A nanobody against a basic surface of the ribonuclease P protein component

This site on the ribonuclease P protein component from Candidatus Fermentithermobacillaceae posed a mixed chemical problem. Flexible, positively charged arginines and lysines lay beside strands bearing small hydrophobic and aromatic side chains, so a binder had to cover nonpolar surface without stranding charges away from water. All structures and effects described here were computed, and none was measured experimentally.

Target sequence: MSRGRIPAPSYSKVYKQGRSVANRYLVLYFLSDDAVKMGVSVSARLGKATQRNKIRRRVKEAFRHLGPSATGGGQFAFIARKKAREATYEEIEKAVRDLVRRMNP

Starting nanobody: QVQLVETGGGLVQPGGSLRLSCTASGFDFKYFSMNWVRQAPGKGLEWLSLIDDDGSDTSYADSVKGRFTISRDNAKNTLYLQMNSLQPDDTAVYFCARSYNEFGDEEGLNFAHWGQGTQVTVSS

Folding the sequences together gives this model.
């Protein structure tokens, strides 16, 4: 069975209507929905494209490792904070788990 | 739910001062940049000032630079705008608005969360 791709959220809707929580590394916007959608925004001010893509991949991978029972259904829009630039994968993984748990989806 | 409530508006004479407050609830205030925006009668929105998440970095529109001071108290979840040397053109409804993140890179004034506004009237 191939690993499914998670569709991107409706960013305008999630930002305007969703709940938000933050920690040292990330901000998460969440809007409840039947299907899981997720995306990661990384400001150009965090670095070059290669560094930004590294942050995106780490957040996406950490989110997928949570599994469907932890996420439920919804649109998850993550935004990287300044500290995410220097974070390890373990720190990103803990940050993602923290925010999703606090959303109680 | 995110709530932003502005207070401190009122009637003041030219040359006077006012301090506006914006009390925040429903989110982790200390992680977000905050903005002041105003709308004069019959005019569009005018961005005034931004303060970053810990208050260490601020920016101002040229129209208010030197007269207005943005500040925040993260322990009280409150944003402030000290307005000095007020003139009739400063008459407007003043709103606080939350940025999406700490970078303040919203296109235009497309903030998701706004207060209801507080009226400031500068008149002799």
């Amino acid at each position: 069975m191939s690993r499914g791709r998670i569709p991107a959220p409706s960013y305008s809707k999630v930002y305007k209507q969703g709940r938000s929580v933050a920690n040292r590394y990330l901000v998460l916007y969440f809007l409840s929905d039947d299907a899981v959608k997720m995306g990661v925004s990384v400001s150009a001010r965090l670095g070059k494209a290669t560094q930004r893509n590294k942050i995106r991949r780490r957040v996406k991978e950490a989110f997928r490792h949570l599994g469907p029972s932890a996420t439920g259904g919804g649109q998850f829009a993550f935004i990287a904070r300044k500290k995410a630039r220097e974070a390890t994968y373990e720190e990103i993984e803990k940050a993602v788990r923290d925010l999703v748990r606090r959303m109680n989806p | 739910q995110v709530q932003l409530v502005e207070t401190g508006g009122g009637l003041v004479q030219p040359g006077g001062s006012l301090r506006l407050s914006c009390t925040a609830s429903g989110f982790d205030f200390k992680y977000f940049s905050m903005n002041w925006v105003r709308q004069a009668p019959g005019k569009g929105l005018e961005w005034l000032s931004l303060i970053d998440d810990d208050g260490s970095d601020t920016s101002y529109a040229d129209s208010v630079k030197g007269r207005f001071t943005i500040s925040r108290d993260n322990a009280k979840n409150t944003l402030y705008l000290q307005m000095n040397s007020l003139q009739p053109d400063d008459t407007a409804v003043y709103f606080c608005a939350r940025s999406y993140n700490e970078f303040g890179d919203e296109e235009g004034l497309n903030f998701a969360h706004w207060g209801q506004g507080t009226q400031v009237t500068v008149s002799s």

Residues are numbered sequentially along each chain, without an antibody numbering scheme. Each mutant was compared with the parent sequence, the best design at that point, and its mutations were carried forward only where stated.

1. F32I/Y100W changed Phe32 in CDR1, which lay against target Ala22 and Val27, and Tyr100 in CDR3, which contacted target Tyr15 and Tyr29. The predicted outcome for binding was a decline. No reliable complex emerged; lost ring packing or crowding by tryptophan could have been responsible.

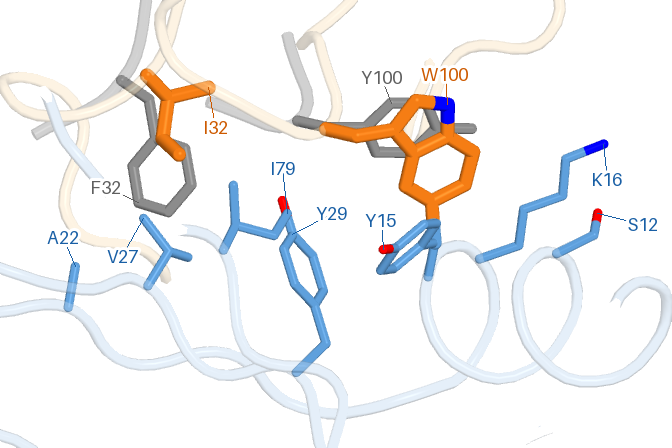
F32I/Y100W near target Tyr15, Ala22, Val27 and Tyr29, with old side chains gray, new ones orange and target residues blue. The close-ups each come from a single predicted structure, whose polar contacts are dashed; the text goes by what most predictions agree on, which may be fewer bonds.

2. F103N/F111W altered two CDR3 rings: Phe103 nestled among target Ser43, Arg45, Leu46, Arg81 and Lys82, while Phe111 grazed target Lys16. A loss of affinity was predicted. The binder's placement became uncertain, perhaps because asparagine could not cover the same surface, although tryptophan may have contributed.

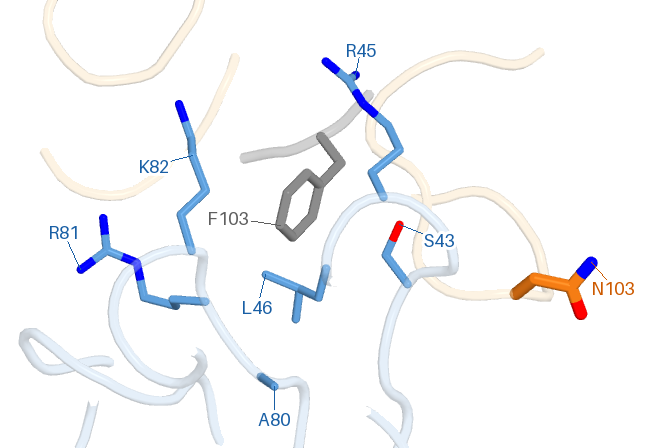
F103N overlaid on the parent pose, near target Arg45, Leu46 and Lys82.

3. S99F/F103Y enlarged CDR3 Ser99, which brushed target Tyr29, and added a hydroxyl to the ring beside target Leu46. The model suggested lower affinity than before. It gave no dependable arrangement, and either addition may have lacked room.

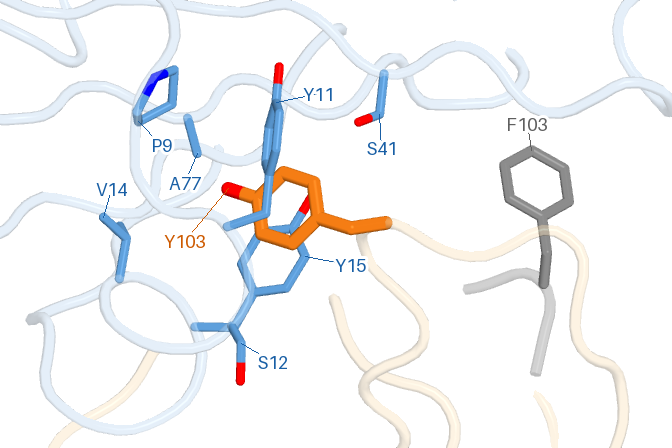
F103Y overlaid on the parent pose, with target Pro9, Tyr11, Ser12 and Tyr15.

4. N101Y replaced the CDR3 asparagine resting on target Ile79. In predicted binding, it was a step backward from the parent sequence. No clear binding mode remained, suggesting that the position could not house a large ring despite its hydrophobic neighbor.

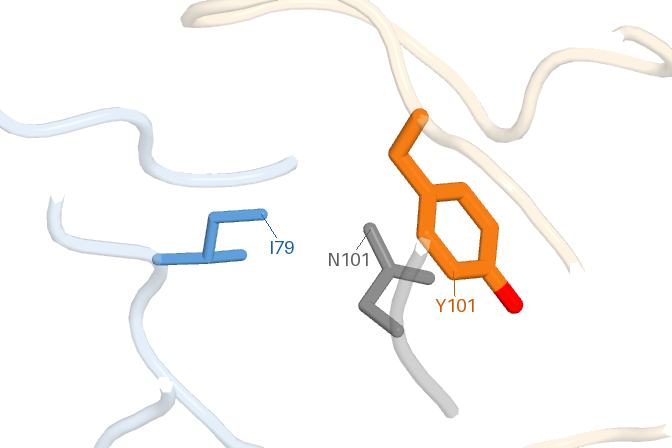
N101Y overlaid on the parent pose, beside target Ile79.

5. Y31D/N110D introduced acids at CDR1 Tyr31, which covered target Ala22, Asn23 and Arg81, and CDR3 Asn110, which hydrogen-bonded to target Lys16. Computed binding declined. The interface was unresolved, and added negative charge may have been poor compensation for the lost ring.

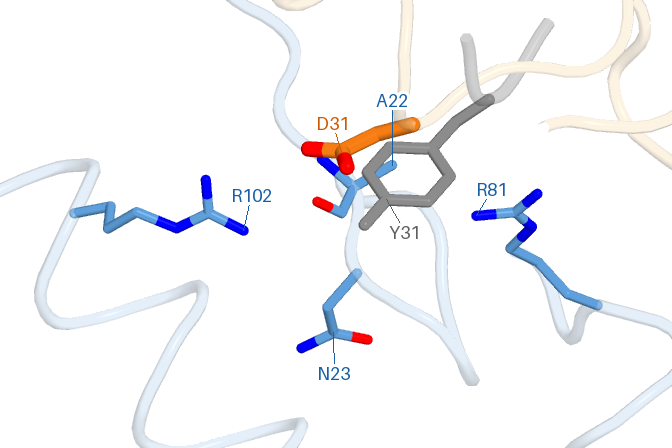
Y31D with target Ala22, Asn23, Arg81 and Arg102.

6. E106H replaced a CDR3 glutamate that had no persistent target contact. The prediction was a gain of affinity, and the mutation was kept. Histidine likewise lacked a steady partner, but binder Asp53 gained a salt bridge to target Lys82. An indirect effect on loop shape was possible, since local contacts offered no explanation.

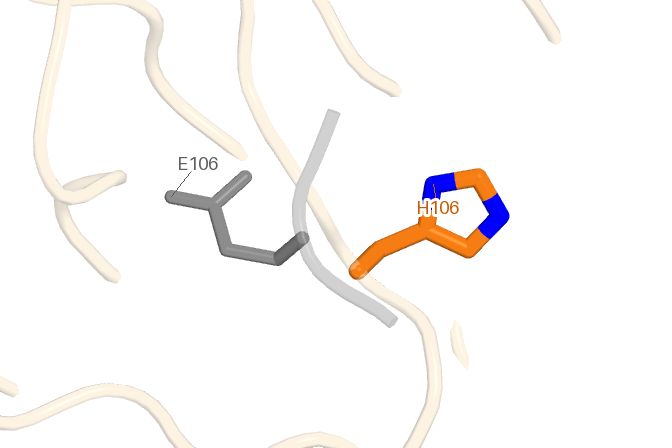
E106H, with no target residue close enough to draw.

7. D28Q/N110P neutralized CDR1 Asp28, now only skimming target Ala22 and Arg102, and replaced the asparagine bonded to target Lys16. Modelled affinity fell far below that of the parent sequence. No trustworthy complex resulted. Proline could have removed the hydrogen bond and distorted CDR3, alongside any cost of the lost charge.

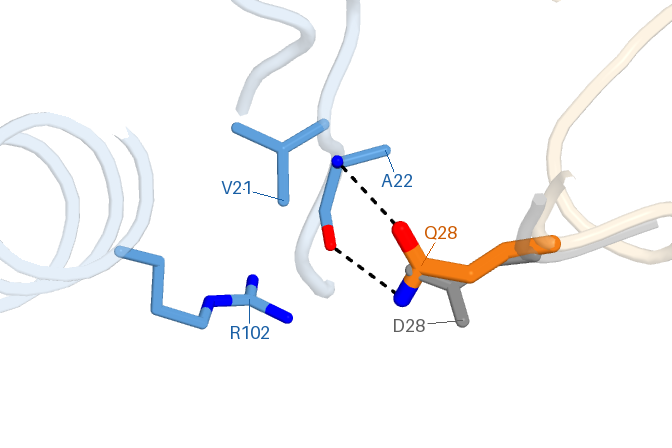
D28Q with target Val21, Ala22 and Arg102.

8. D28V changed only the aspartate near target Ala22 and Arg102. Predicted binding took a step backward. Valine made no lasting contact, and binder Ala112 lost its packing against target Lys16. The acid, which had paired with target Arg102 in the starting design, probably supplied useful attraction even when loosely engaged.

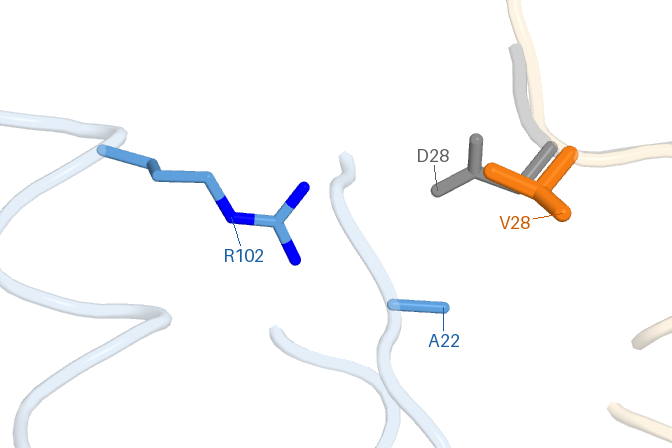
D28V with target Ala22 and Arg102.

9. Y100L/E102W replaced the ring against target Tyr15 and Tyr29, together with CDR3 Glu102, which formed a salt bridge to target Arg81 and a hydrogen bond to the target Lys82 backbone. The computed outcome was a decline in binding. Leucine preserved the tyrosine's contacts, while tryptophan lay against target Arg45, Leu46, Arg81 and Lys82 and bonded to the target Ala80 backbone. Binder Asp54 gained a salt bridge to target Lys82, but binder Phe103 lost its packing against target Leu46 and Lys82. That loss and the missing glutamate may have outweighed the new contacts.

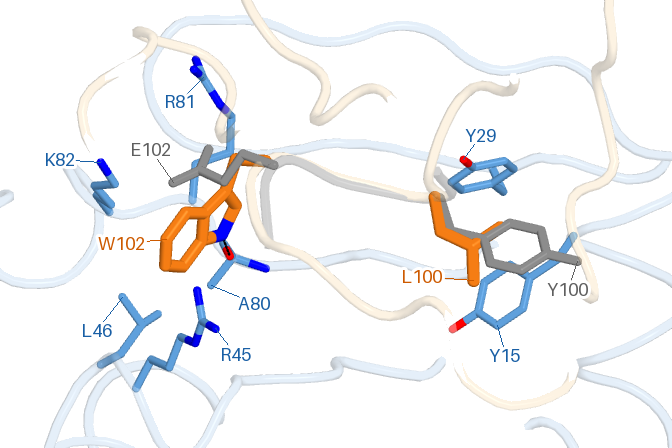
Y100L/E102W with target Tyr15, Tyr29, Leu46, Arg81 and Lys82.

10. D28K/D52K reversed the charges of Asp28, near target Arg102, and CDR2 Asp52, which paired with target Lys82. A large loss of affinity was predicted. The binder found no convincing position, consistent with repulsion from the basic surface.

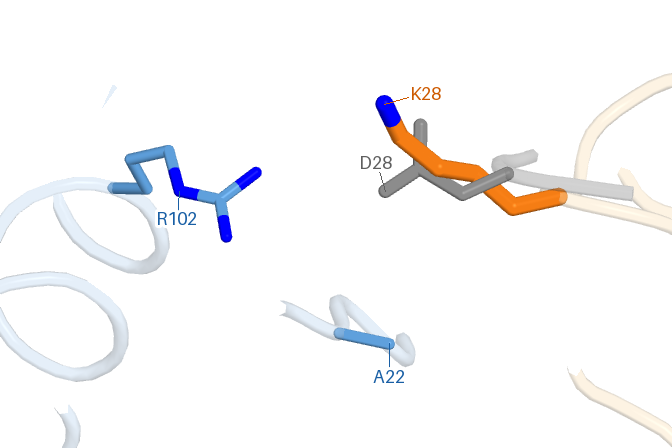
D28K with target Ala22 and Arg102.

11. S99K/A112V enlarged two small CDR3 residues, the serine bordering target Tyr29 and the alanine against target Lys16. The model indicated much lower affinity. The geometry was uncertain, with added bulk and positive charge both plausible causes.

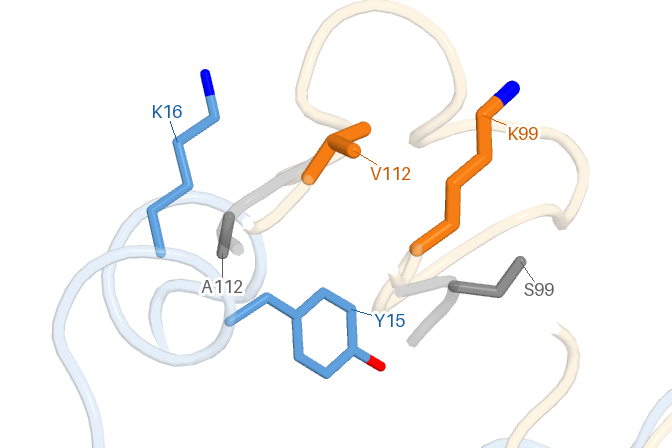
S99K/A112V overlaid on the parent pose, with target Tyr15 and Lys16.

12. Y31L exchanged the ring covering target Ala22, Asn23 and Arg81 for a branched aliphatic group. In predicted binding, this was a large step backward. No reliable interface remained. As a single mutation, it suggested that hydrophobicity was insufficient here and that tyrosine's flat face or hydroxyl mattered.

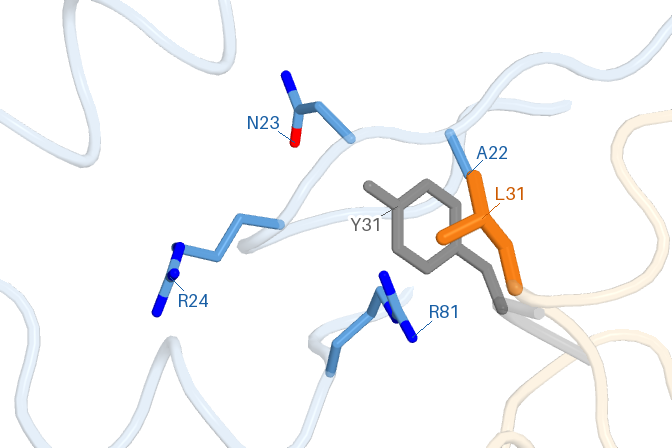
Y31L with target Ala22, Asn23, Arg24 and Arg81.

13. D53E/A112D lengthened the CDR2 acid bridging target Arg81 and Lys82 and put an acid in place of the alanine against target Lys16. Computed binding declined sharply. The complex was poorly defined. Although both charges complemented the target, glutamate may have overreached, or aspartate may have been unfavorably buried.

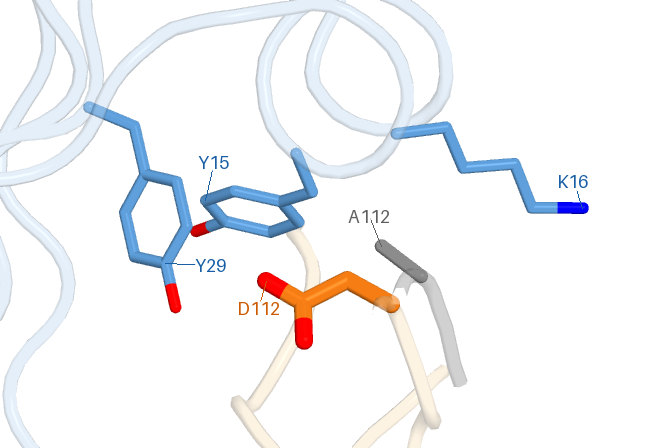
A112D overlaid on the parent pose, with target Tyr15, Lys16 and Tyr29.

14. S99M altered only the serine in marginal contact with target Tyr29. The prediction was a large loss of affinity. As with the other enlargements here, no clear binding mode emerged, suggesting that CDR3 needed a small residue to hold its shape.

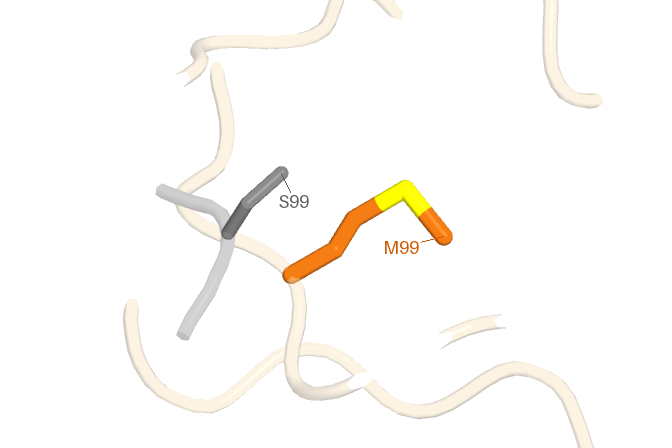
S99M overlaid on the parent pose, with no target residue within drawing range.

15. D57E/N101D lengthened a CDR2 acid that grazed target Arg45 and charged the position resting on target Ile79. The model suggested higher affinity, and both mutations entered the parent sequence. Glu57 had no steady partner, Asp101 still lay against target Ile79, and binder Ala112 lost its packing against target Lys16. Aspartate may have added attraction while preserving asparagine's shape, but the two mutations were not separated.

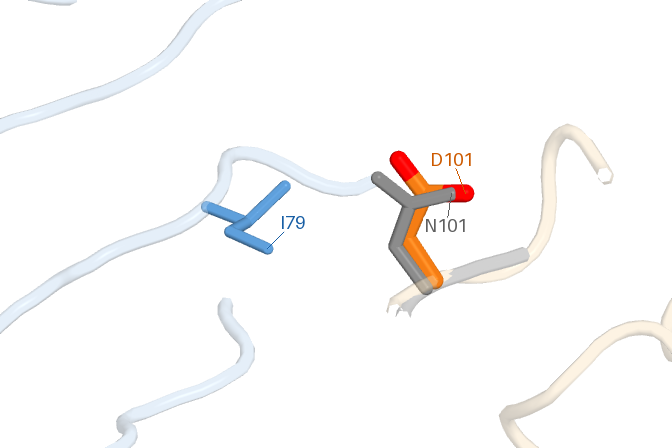
N101D beside target Ile79.

16. Y100F/E102D removed the hydroxyl from Tyr100, which contacted target Tyr15 and Tyr29 and now hydrogen-bonded to target Lys16, and shortened the acid engaging target Arg81 and Lys82. Predicted binding improved greatly over the parent sequence, and both mutations were kept. Phe100 retained its contacts apart from the bond to target Lys16. Asp102 preserved the glutamate's interactions and added a hydrogen bond from its own backbone to target Lys82. The shorter acid may have drawn the loop closer, although neither mutation could be credited alone.

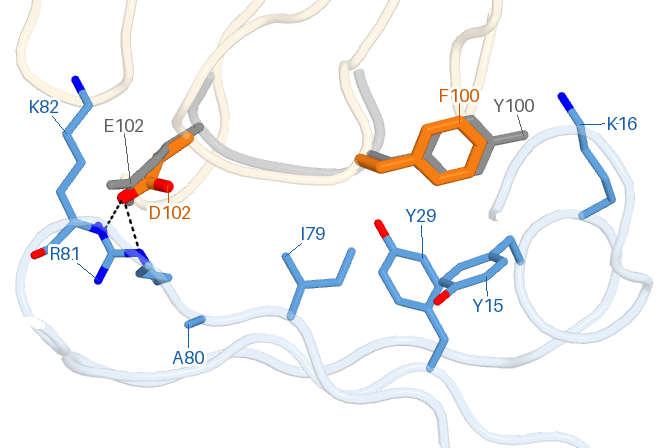
Y100F/E102D with target Tyr15, Lys16, Tyr29, Arg81 and Lys82.

17. F111A removed a CDR3 ring that by then had no persistent target contact. The computed outcome was a steep decline in binding. Alanine only brushed target Lys16, and binder Asp102 lost the hydrogen bond from its backbone to target Lys82. The ring probably supported the loop from within the nanobody.

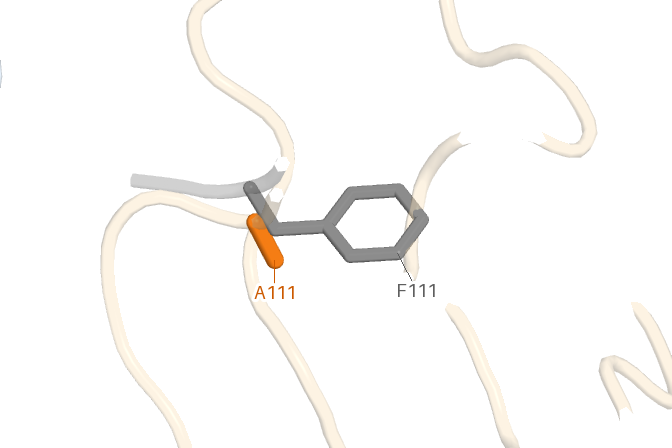
F111A, with no target residue near enough to show.

18. S99W/F103Q replaced the serine beside target Tyr29 and the phenylalanine among target Ser43, Arg45, Leu46 and Lys82. A large loss of affinity was predicted. The binder could not be placed reliably, possibly reflecting both crowding by tryptophan and lost nonpolar packing with glutamine.

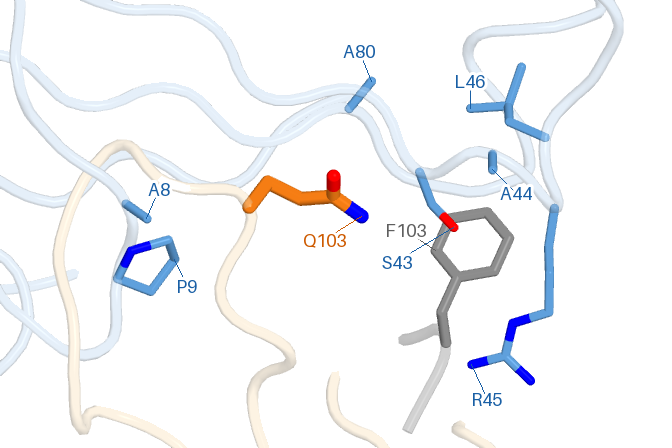
F103Q overlaid on the parent pose, with target Ser43, Arg45 and Leu46.

19. Y31K/F103M substituted flexible chains for the rings facing target Ala22 and Arg81, and target Arg45 and Leu46, respectively. Modelled affinity was far lower than before. No dependable complex emerged. Lysine may have repelled target Arg81, while methionine may have mimicked a flat ring poorly.

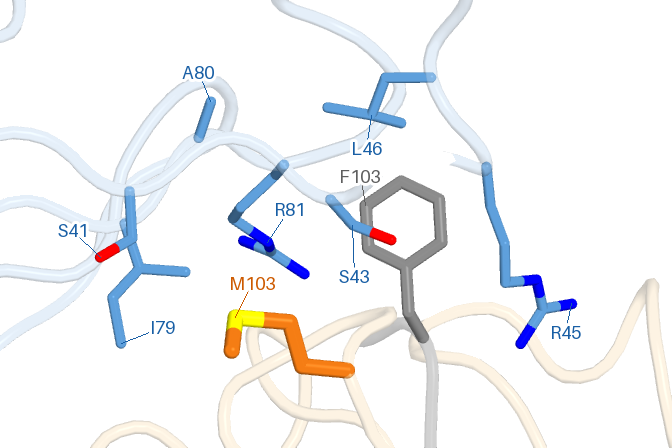
F103M with target Ser43, Arg45, Leu46 and Arg81.

The best design was mutant 16, which carried D57E/Y100F/N101D/E102D/E106H. Its predicted binding was far better than that of the starting nanobody, and its interface was modelled with confidence.

Final sequence: QVQLVETGGGLVQPGGSLRLSCTASGFDFKYFSMNWVRQAPGKGLEWLSLIDDDGSETSYADSVKGRFTISRDNAKNTLYLQMNSLQPDDTAVYFCARSFDDFGDHEGLNFAHWGQGTQVTVSS

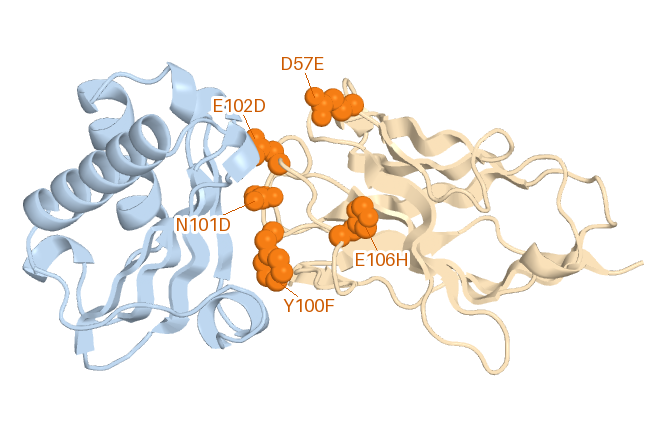
The final complex, with the target pale blue, the binder pale orange and side chains differing from the start as orange spheres.

Overall, the predictions favored aromatic packing accompanied by short acids. Binder Tyr31 and Phe32 covered the surface around target Ala22, Phe100 lay against target Tyr15 and Tyr29, and Phe103 sat beside target Arg45 and Leu46; among these rings, only Tyr31 was tested alone. Binder Asp28 paired with target Arg102, Asp52 with target Lys82, and Asp53 and Asp102 with target Arg81, while compact Asp101 rested on target Ile79. Hydrogen bonds joined binder Arg98 to target Ser20 and Tyr29, and binder Asn110 to target Lys16.

Behind these contacts, the predictions favored a small residue at binder position 99, phenylalanine at 111 and histidine over glutamate at 106. They disfavored mutants that removed interface rings, added bulk at 99 or 101, or introduced lysines. Negative charge alone did not ensure better predicted binding: the favored designs carried it while preserving the aromatic contacts and, apparently, the shape of CDR3.